A tyrosine on a surface loop sits in the midst of this site, with a phenylalanine and histidines for company and arginines farther out. The target is a bacterial histidinol-phosphatase, and the binder is a nanobody, numbered sequentially along its chain rather than by an antibody scheme. All structures and binding outcomes here are computed, and none has been measured.

Target sequence: MIANYHTHTARCHHADGTDREYVEAAIAAGMTTLGFSDHTPQFYPNGFVSNMRMTPEEAPEYVRSIRELAREYQDKIRIYVGFEAEYWPRMFGKLWEYCRELGVDYLILGQHFYDGDNTLYFGSRLEEKEMLTLYVDRVLEALSTGCFSYVAHPDLPNFVGDPAWYSSEMRRLCEGAKKMNVPLEVNMLGFVGHRQYPCERFFKIAREVGNEIVLGCDAHTPKSLSDIESQNALLTFANRLGLSPLPEISLRAV

Starting nanobody: QVQLVESGGGSVQAGGSLRLSCAASGNLSANSELGWFRQAPGKEREGVAALMRAFRLPYYADSVKGRFTVSLDNAKNTVYLQMNSLKPEDTALYYCAASKDSYFNGKIDEDDMDYWGQGTQVTVSA

The two are predicted to dock like this:
């Protein structure tokens, strides 16, 4: 991989390593572009504090740290700073304004939870048709804002219901993303972790629709960025399904 | 097949601390949830704390929030429960539990758990 736009930091409380260690690992792997996209801070109305994301107070330091590394390593690698964001309609407006104030470069859409990270996890075992429809509706609404550069792990849902319903709803997702020119991610973390994503049933639909494809490390350790063997295995998986992942993407400005 | 073995139970005076450990053996899914339940004499078993493994995301019953901390050491495949500011009401048999898959919706539900430890006793004196 020469570009990766999906990288977490220790600030999300489920990733390890310093910001510099991620940059050094990317350089060691021969990457020429690295984007940081940790989970956003969030503005919960009742004082709830999430343990899977940085606080709003920590976000300026996050941006500053990455910008300093971008300057320091400018002769070796291009570094972007952004976020992986949930789209929660009642909270997104304030989040978007804050991301603009911080001056971040980009957002990627990572739709994990229905309405806050203490609600339904879409990667849970989903038996009901309505749960899958809810996910697809949420993703398409998010994309219609124009705020997101790509969809991270679009095949996150662990739907175990009617295969025909899966095909219909995920085709609707793929067609919407295609129409709006938003690439879909084949996710390395899920691949090496043997998760329900990336999955063939989804990317066969994406191939038929003709979606643009990006590879994303979803790195939670610096080692993920230097693990060329796993990166090549992920590319082989994508190529076997008839996908041609983009080596780089154009980012949508915040 | 997953086996769960708890340790670290004991007796302590109110205001004290204990740390429970649960060593898991076998193959747990990356989507597994790991949790702690407790049963006081004459009461039903209740959820205490759990961790969504995919995000190392802890969540707690209201009665223990701010006092208890759940954490995971992936290298040792071990989940911990750090119990601070213990009260006599925390006296119970504590069980470690794990699910085969994720059922996360913000609640700690024993019906989602597939594997159970034998339990370790925690006793808090007034």
């Amino acid at each position: 991989m020469i570009a990766n736009y999906h990288t977490h930091t220790a600030r999300c409380h489920h990733a390890d390593g310093t910001d510099r260690e991620y940059v050094e690992a990317a350089i060691a792997a021969g990457m020429t572009t690295l984007g940081f996209s940790d989970h956003t801070p969030q503005f919960y109305p009742n004082g709830f504090v999430s343990n899977m994301r940085m606080t709003p107070e920590e976000a300026p330091e996050y941006v500053r740290s990455i910008r300093e590394l971008a300057r320091e390593y400018q002769d070796k690698i291009r570094i972007y700073v952004g976020f992986e964001a949930e789209y929660w309609p009642r909270m997104f407006g304030k989040l978007w304004e804050y991301c603009r104030e911080l001056g971040v470069d980009y957002l990627i859409l990572g739709q994990h939870f229905y309405d806050g990270d203490n609600t339904l996890y879409f990667g849970s075992r989903l038996e009901e048709k309505e749960m899958l429809t809810l996910y697809v509706d949420r993703v398409l609404e998010a994309l219609s804002t124009g705020c997101f550069s790509y969809v991270a792990h679009p095949d996150l849902p662990n739907f175990v219901g009617d295969p025909a319903w899966y095909s219909s709803e995920m085709r609707r997702l793929c067609e919407g993303a295609k129409k709006m020119n938003v690439p879909l991610e084949v996710n390395m973390l899920g691949f090496v972790g043997h998760r329900q994503y990336p999955c063939e049933r989804f990317f066969k639909i994406a191939r038929e629709v003709g979606n643009e494809i990006v590879l994303g490390c979803d790195a939670h350790t610096p080692k993920s960025l230097s693990d060329i063997e796993s990166q090549n295995a992920l590319l082989t998986f994508a190529n076997r399904l008839g996908l041609s992942p983009l080596p780089e993407i154009s980012l949508r400005a915040v | 097949q997953v086996q769960l073995v708890e340790s670290g139970g004991g007796s302590v005076q109110a205001g004290g601390s204990l740390r429970l450990s649960c060593a898991a053996s076998g193959n747990l899914s990356a989507n597994s949830e790991l949790g702690w339940f407790r049963q006081a004499p004459g009461k039903e078993r209740e959820g205490v704390a759990a961790l969504m493994r995919a995000f190392r995301l802890p969540y707690y019953a209201d009665s223990v929030k701010g006092r208890f901390t759940v954490s995971l050491d992936n290298a040792k495949n071990t989940v911990y429960l750090q119990m601070n500011s213990l009260k006599p009401e925390d006296t119970a048999l504590y069980y470690c539990a794990a699910s085969k898959d994720s059922y996360f919706n913000g609640k700690i539900d024993e019906d989602d758990m597939d594997y159970w430890g034998q339990g370790t006793q925690v006793t808090v004196s007034a």

That tyrosine is the target's Tyr121. In the starting model, the nanobody's CDR2 and CDR3 both reach it and Phe113. CDR2 extends to the target's His14, Asn51 and Met52, CDR3 runs along Ser124 and Arg125, and CDR1 meets Arg195 and Gln196. Each trial is compared with the baseline, the best design up to that point.

## Trial 1: Position 56

Arg56Tyr, in CDR2, leaves the predicted stability of the complex about the same. The arginine rests against the target's His14 and forms a salt bridge with Asp16, while tyrosine keeps only the His14 contact. That salt bridge apparently contributes little. The baseline stays.

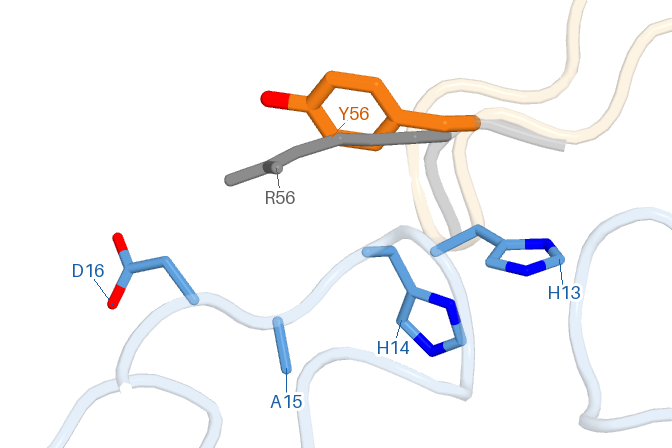
Arg56Tyr beside the target's His14 and Asp16, with the old side chain gray, the new one orange and target residues blue. Throughout, dashed lines are the polar contacts of just the one model drawn; the description keeps to bonds found in a majority of the models.

## Trial 2: Positions 101 and 102

The CDR3 pair Asp101Glu and Ser102Arg comes out behind in the prediction and is dropped. Glu101 keeps the aspartate's hydrogen bond to the target's Asn158. Ser102, however, had nestled against Tyr121 and Ser124, hydrogen bonding to Ser124 and pairing backbones with Arg125. Arginine retains only a backbone hydrogen bond to Ser124, and the binder's Leu57 also loses touch with the target's Asn51.

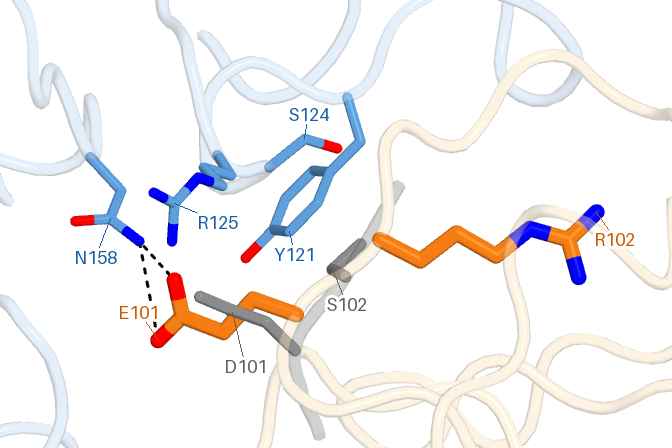
Ser102Arg and Asp101Glu with the target's Tyr121, Ser124, Arg125 and Asn158.

## Trial 3: Position 101

On its own, Asp101Glu is predicted to stabilize the complex, and it enters the baseline. The glutamate still hydrogen bonds to the target's Asn158, but now also lies against Arg125 and forms a salt bridge with it. One extra methylene seems to supply the reach. This also points to Arg102 as the liability in the previous trial, probably too bulky for the serine's place.

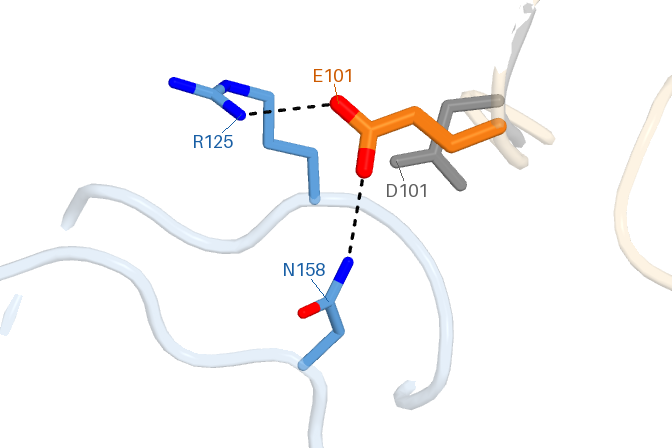
Asp101Glu with the target's Arg125 and Asn158.

## Trial 4: Positions 55, 56 and 101

Phe55Ile, Arg56Asp and Glu101Trp together fall far behind in the prediction and are discarded. The nanobody can no longer be placed reliably, so there are no new contacts to read. In the baseline, Phe55 lies among the target's His14, Met52, His112, Phe113 and Tyr121. Replacing that ring, reversing the charge at 56 and removing the Glu101 salt bridge could each contribute.

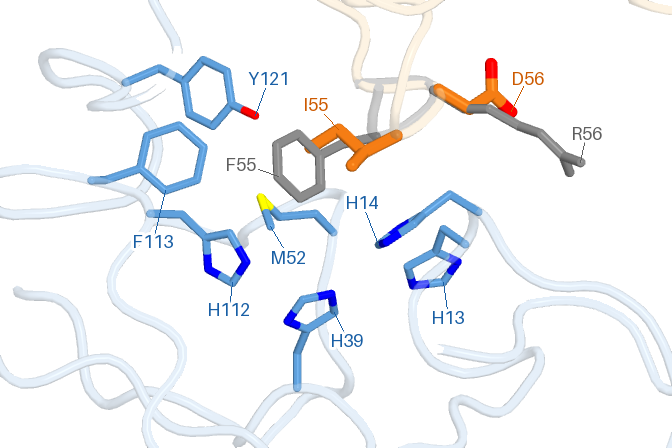
Phe55Ile and Arg56Asp laid onto the earlier design's pose, near the target's His14, Met52, His112, Phe113 and Tyr121.

## Trial 5: Position 104

A single CDR3 swap, Phe104Val, is predicted to destabilize the complex severely and is not kept. Phe104 packs against the target's Phe113, Asn118, Thr119 and Tyr121, while its backbone hydrogen bonds to Tyr121 and Ser124. With valine, no trustworthy pose emerges. A small branched side chain presumably cannot cover this partly aromatic surface, which suggests that the ring anchors the loop.

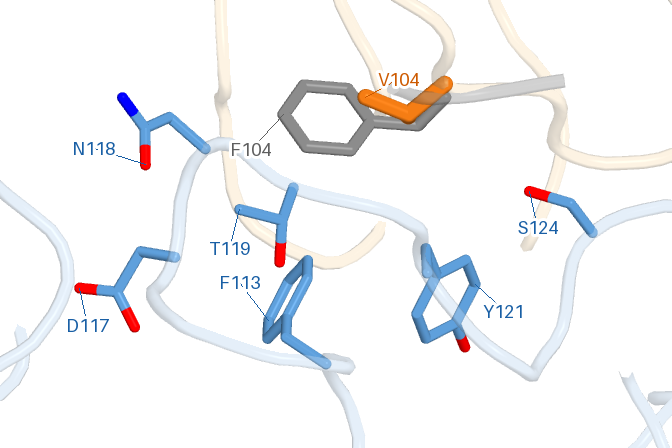
Phe104Val with the target's Phe113, Asn118, Thr119 and Tyr121.

## Trial 6: Positions 55, 101 and 104

The prediction puts Phe55Asn, Glu101Thr and Phe104Thr far behind, and the baseline stands. Small polar groups replace both rings that lean on the target's Phe113 and Tyr121, as well as the acid that pairs with Arg125, and the binding mode becomes uncertain. Threonine is shaped like valine, so position 104 might explain this, though the swaps are not separated.

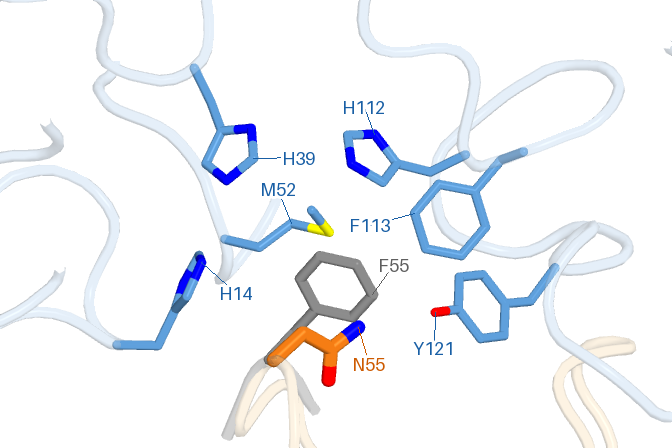
Phe55Asn laid onto the earlier design's pose, among the target's His14, Met52, His112, Phe113 and Tyr121.

## Trial 7: Positions 101 and 104

Combining Glu101Trp with Phe104Leu is predicted to destabilize the complex greatly, so neither is retained. Again the model settles on no dependable pose. Leucine is hydrophobic but lacks the flat face that Phe104 presents to the target, and tryptophan cannot form a salt bridge with Arg125. Either loss, or both, may be responsible.

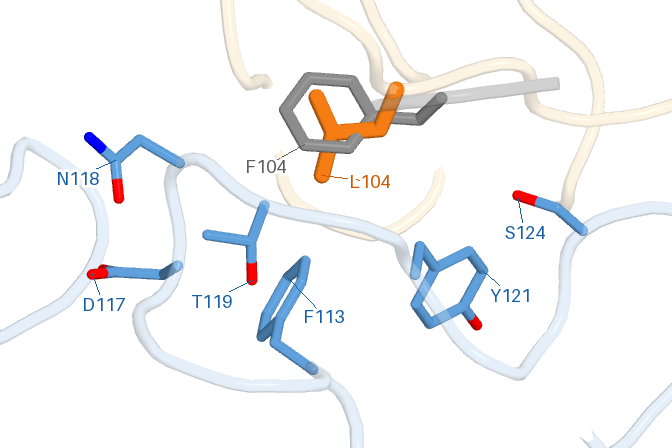
Phe104Leu with the target's Phe113, Asn118, Thr119 and Tyr121.

## Trial 8: Positions 56 to 58

Three CDR2 swaps, Arg56Met, Leu57Glu and Pro58Ile, come out far behind in the prediction and are set aside. Met56 still touches the target's His14 but cannot pair with Asp16. Glu57 keeps the leucine's packing on the target's Asn51 and Met52 and adds hydrogen bonds to their backbone. Ile58 gives up the proline's contact with Asn51. Desolvating an acid at 57 or losing the proline's rigidity could be costly, but the contacts do not explain so large a drop.

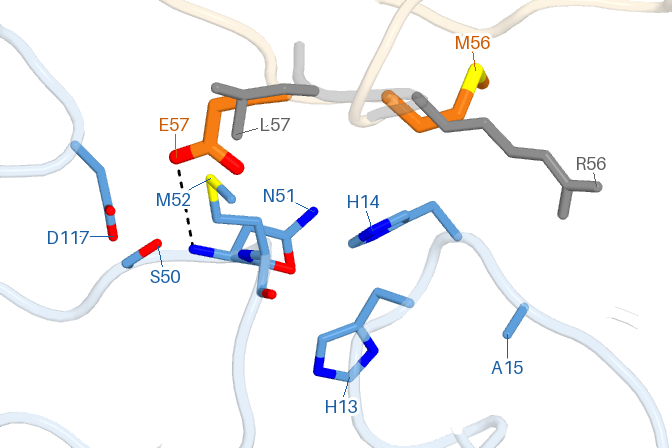
Leu57Glu and Arg56Met near the target's His14, Asn51 and Met52.

## Trial 9: Positions 55, 56 and 103

With Phe55Pro, Arg56Gly and Tyr103Arg, the complex is predicted to be strongly destabilized, and the baseline is unchanged. No credible pose remains. Proline next to glycine may reshape CDR2 where it meets the target's His14, while Arg103 puts a positive charge where tyrosine had rested on Arg125. No one swap can be singled out.

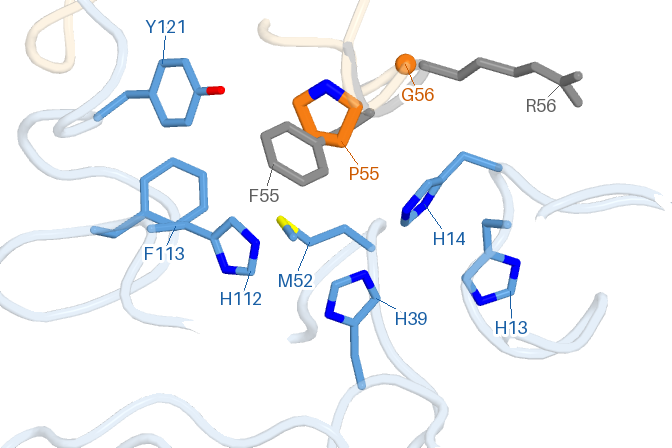
Phe55Pro and Arg56Gly laid onto the earlier design's pose, near the target's His14, His112, Phe113 and Tyr121.

## Trial 10: Positions 30 and 103

Ala30Arg in CDR1, with Tyr103Phe in CDR3, ends up far behind in the prediction and goes no further. Phe103 packs against the target's Arg125 as the tyrosine did. Ala30 only grazes Gly193 and Arg195 in the baseline, whereas Arg30 brings its charge close to Arg195. Repulsion is the likelier explanation, although the lost hydroxyl is not tested separately.

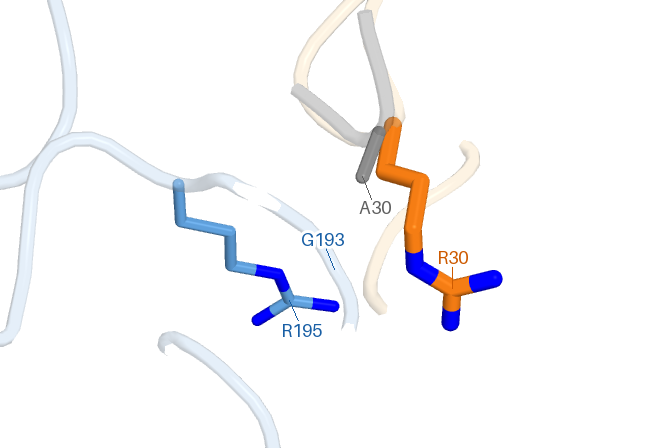
Ala30Arg beside the target's Gly193 and Arg195.

## Trial 11: Positions 52 and 55

Met52Leu and Phe55Glu, both in the binder's CDR2, are predicted to stabilize the complex and join the baseline. Leu52 preserves the packing on the target's Phe113 and Tyr121. Glu55 loses the ring's contacts with the target's His14, Met52 and Phe113, but stays against His112 and Tyr121 and gains a hydrogen bond to the tyrosine. The binder's Ala54 now reaches Tyr121 and Arg195, and its Asn31 trades Gln196 for the Gly123 backbone.

Position 55 evidently need not be aromatic. A carboxylate may suit a pocket lined with histidine and tyrosine, though the two swaps share the credit.

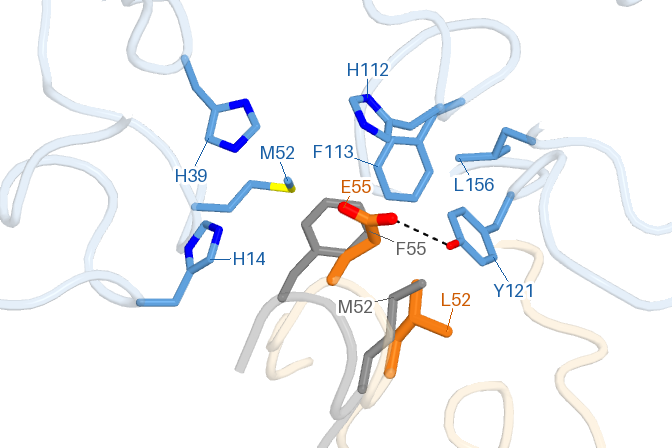
Phe55Glu and Met52Leu among the target's His14, His112, Phe113 and Tyr121.

## Trial 12: Positions 56 to 58

Arg56Gly, Leu57His and Pro58Thr come out ahead in the prediction, and all are carried forward. Gly56 gives up the arginine's packing and hydrogen bond at the target's His14, barely brushing the surface. His57 keeps the leucine's contacts with the target's Met52 and Phe113, packs against Asp117, and hydrogen bonds to Asn51, Asn118 and the Asp117 backbone. Thr58 retains the proline's backbone hydrogen bond to Asn51 and adds one through its side chain.

Elsewhere in the binder, Glu55 reaches His14 and Phe113, Asn31 regains Gln196, and Phe104 slips off Thr119. The gain plausibly comes from matching a polar rim with polar side chains.

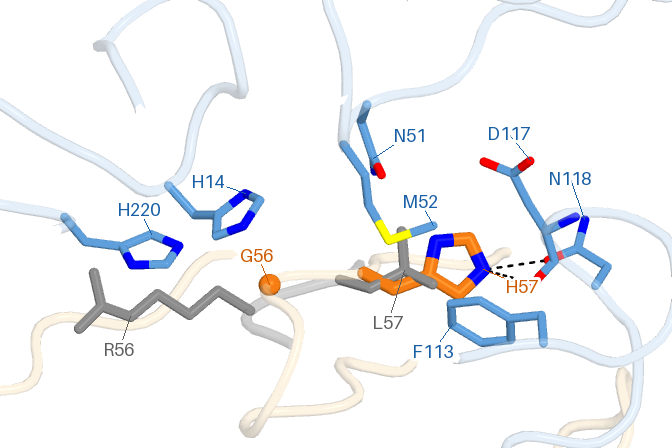
Leu57His and Arg56Gly near the target's His14, Asn51, Met52, Phe113, Asp117 and Asn118.

## Trial 13: Position 57

His57Asn is predicted to destabilize the complex, so the histidine stays. Asparagine still touches the target's Met52 and Phe113 but loses the hydrogen bonds to Asn51, Asn118 and Asp117. New contacts from the binder's Gly56 and Thr58 to Asn51, and from Tyr59 to the Asp117 backbone, do not make up for it. Polarity alone seems insufficient, and the imidazole's reach and geometry probably matter.

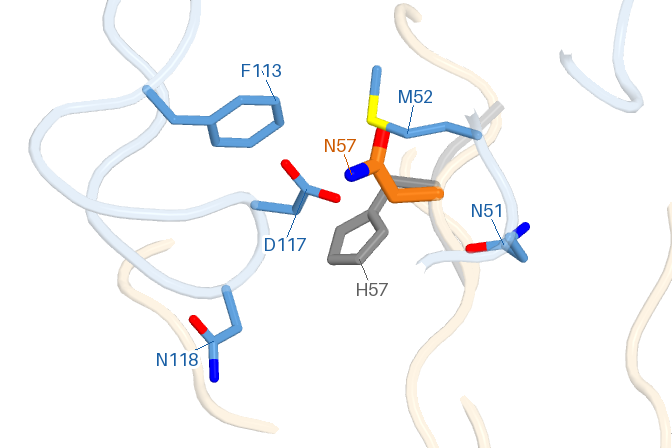
His57Asn with the target's Asn51, Met52, Phe113, Asp117 and Asn118.

## Trial 14: Positions 105 and 109

In CDR3, Asn105Arg and Asp109Arg finish about level with the baseline in the prediction and are not adopted. Arg105 keeps the packing on the target's Leu120, reaches Met131, and exchanges a hydrogen bond to the Leu120 backbone for bonds to Ser124 and the Arg125 backbone. Position 109 makes no lasting contact either way. The binder's Gly56 and Thr58 gain contacts with Asn51, but His57 and Ser102 lose hydrogen bonds and Glu55 leaves Phe113, so gains and losses may cancel.

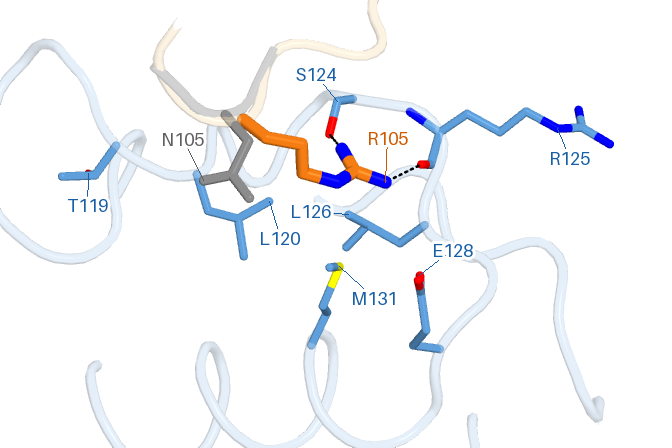
Asn105Arg with the target's Leu120, Ser124, Arg125 and Met131.

## What the target wants

The best design is the baseline from trial 12, carrying Met52Leu, Phe55Glu, Arg56Gly, Leu57His, Pro58Thr and Asp101Glu. It comes out far ahead of the start in the prediction, with a confidently modelled interface.

Final nanobody: QVQLVESGGGSVQAGGSLRLSCAASGNLSANSELGWFRQAPGKEREGVAALLRAEGHTYYADSVKGRFTVSLDNAKNTVYLQMNSLKPEDTALYYCAASKESYFNGKIDEDDMDYWGQGTQVTVSA

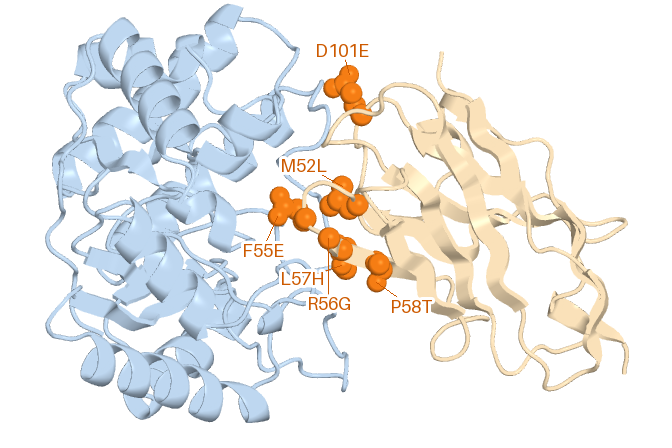
The final complex, with the target pale blue, the binder pale orange and side chains that differ from the start as orange spheres.

The predictions favor covering the target's Phe113 and Tyr121 from both loops, with the aromatic Phe104 in CDR3 and the hydrophobic Leu52 in CDR2, the latter accompanied by Glu55 hydrogen bonding to Tyr121. At the polar rim of Asn51, Asp117 and Asn118, they favor histidine at 57, supported by Thr58, while position 56 can do without a side chain in that setting. Toward the target's Arg125, they favor an acid long enough to reach it at 101, a small serine at 102 and a retained ring at 103.

They argue against shrinking Phe104, putting arginine at 102 or replacing His57 with asparagine. Less certainly, since these swaps came in combinations, they also disfavor positive charge at 30 and 103, where the target presents arginines of its own.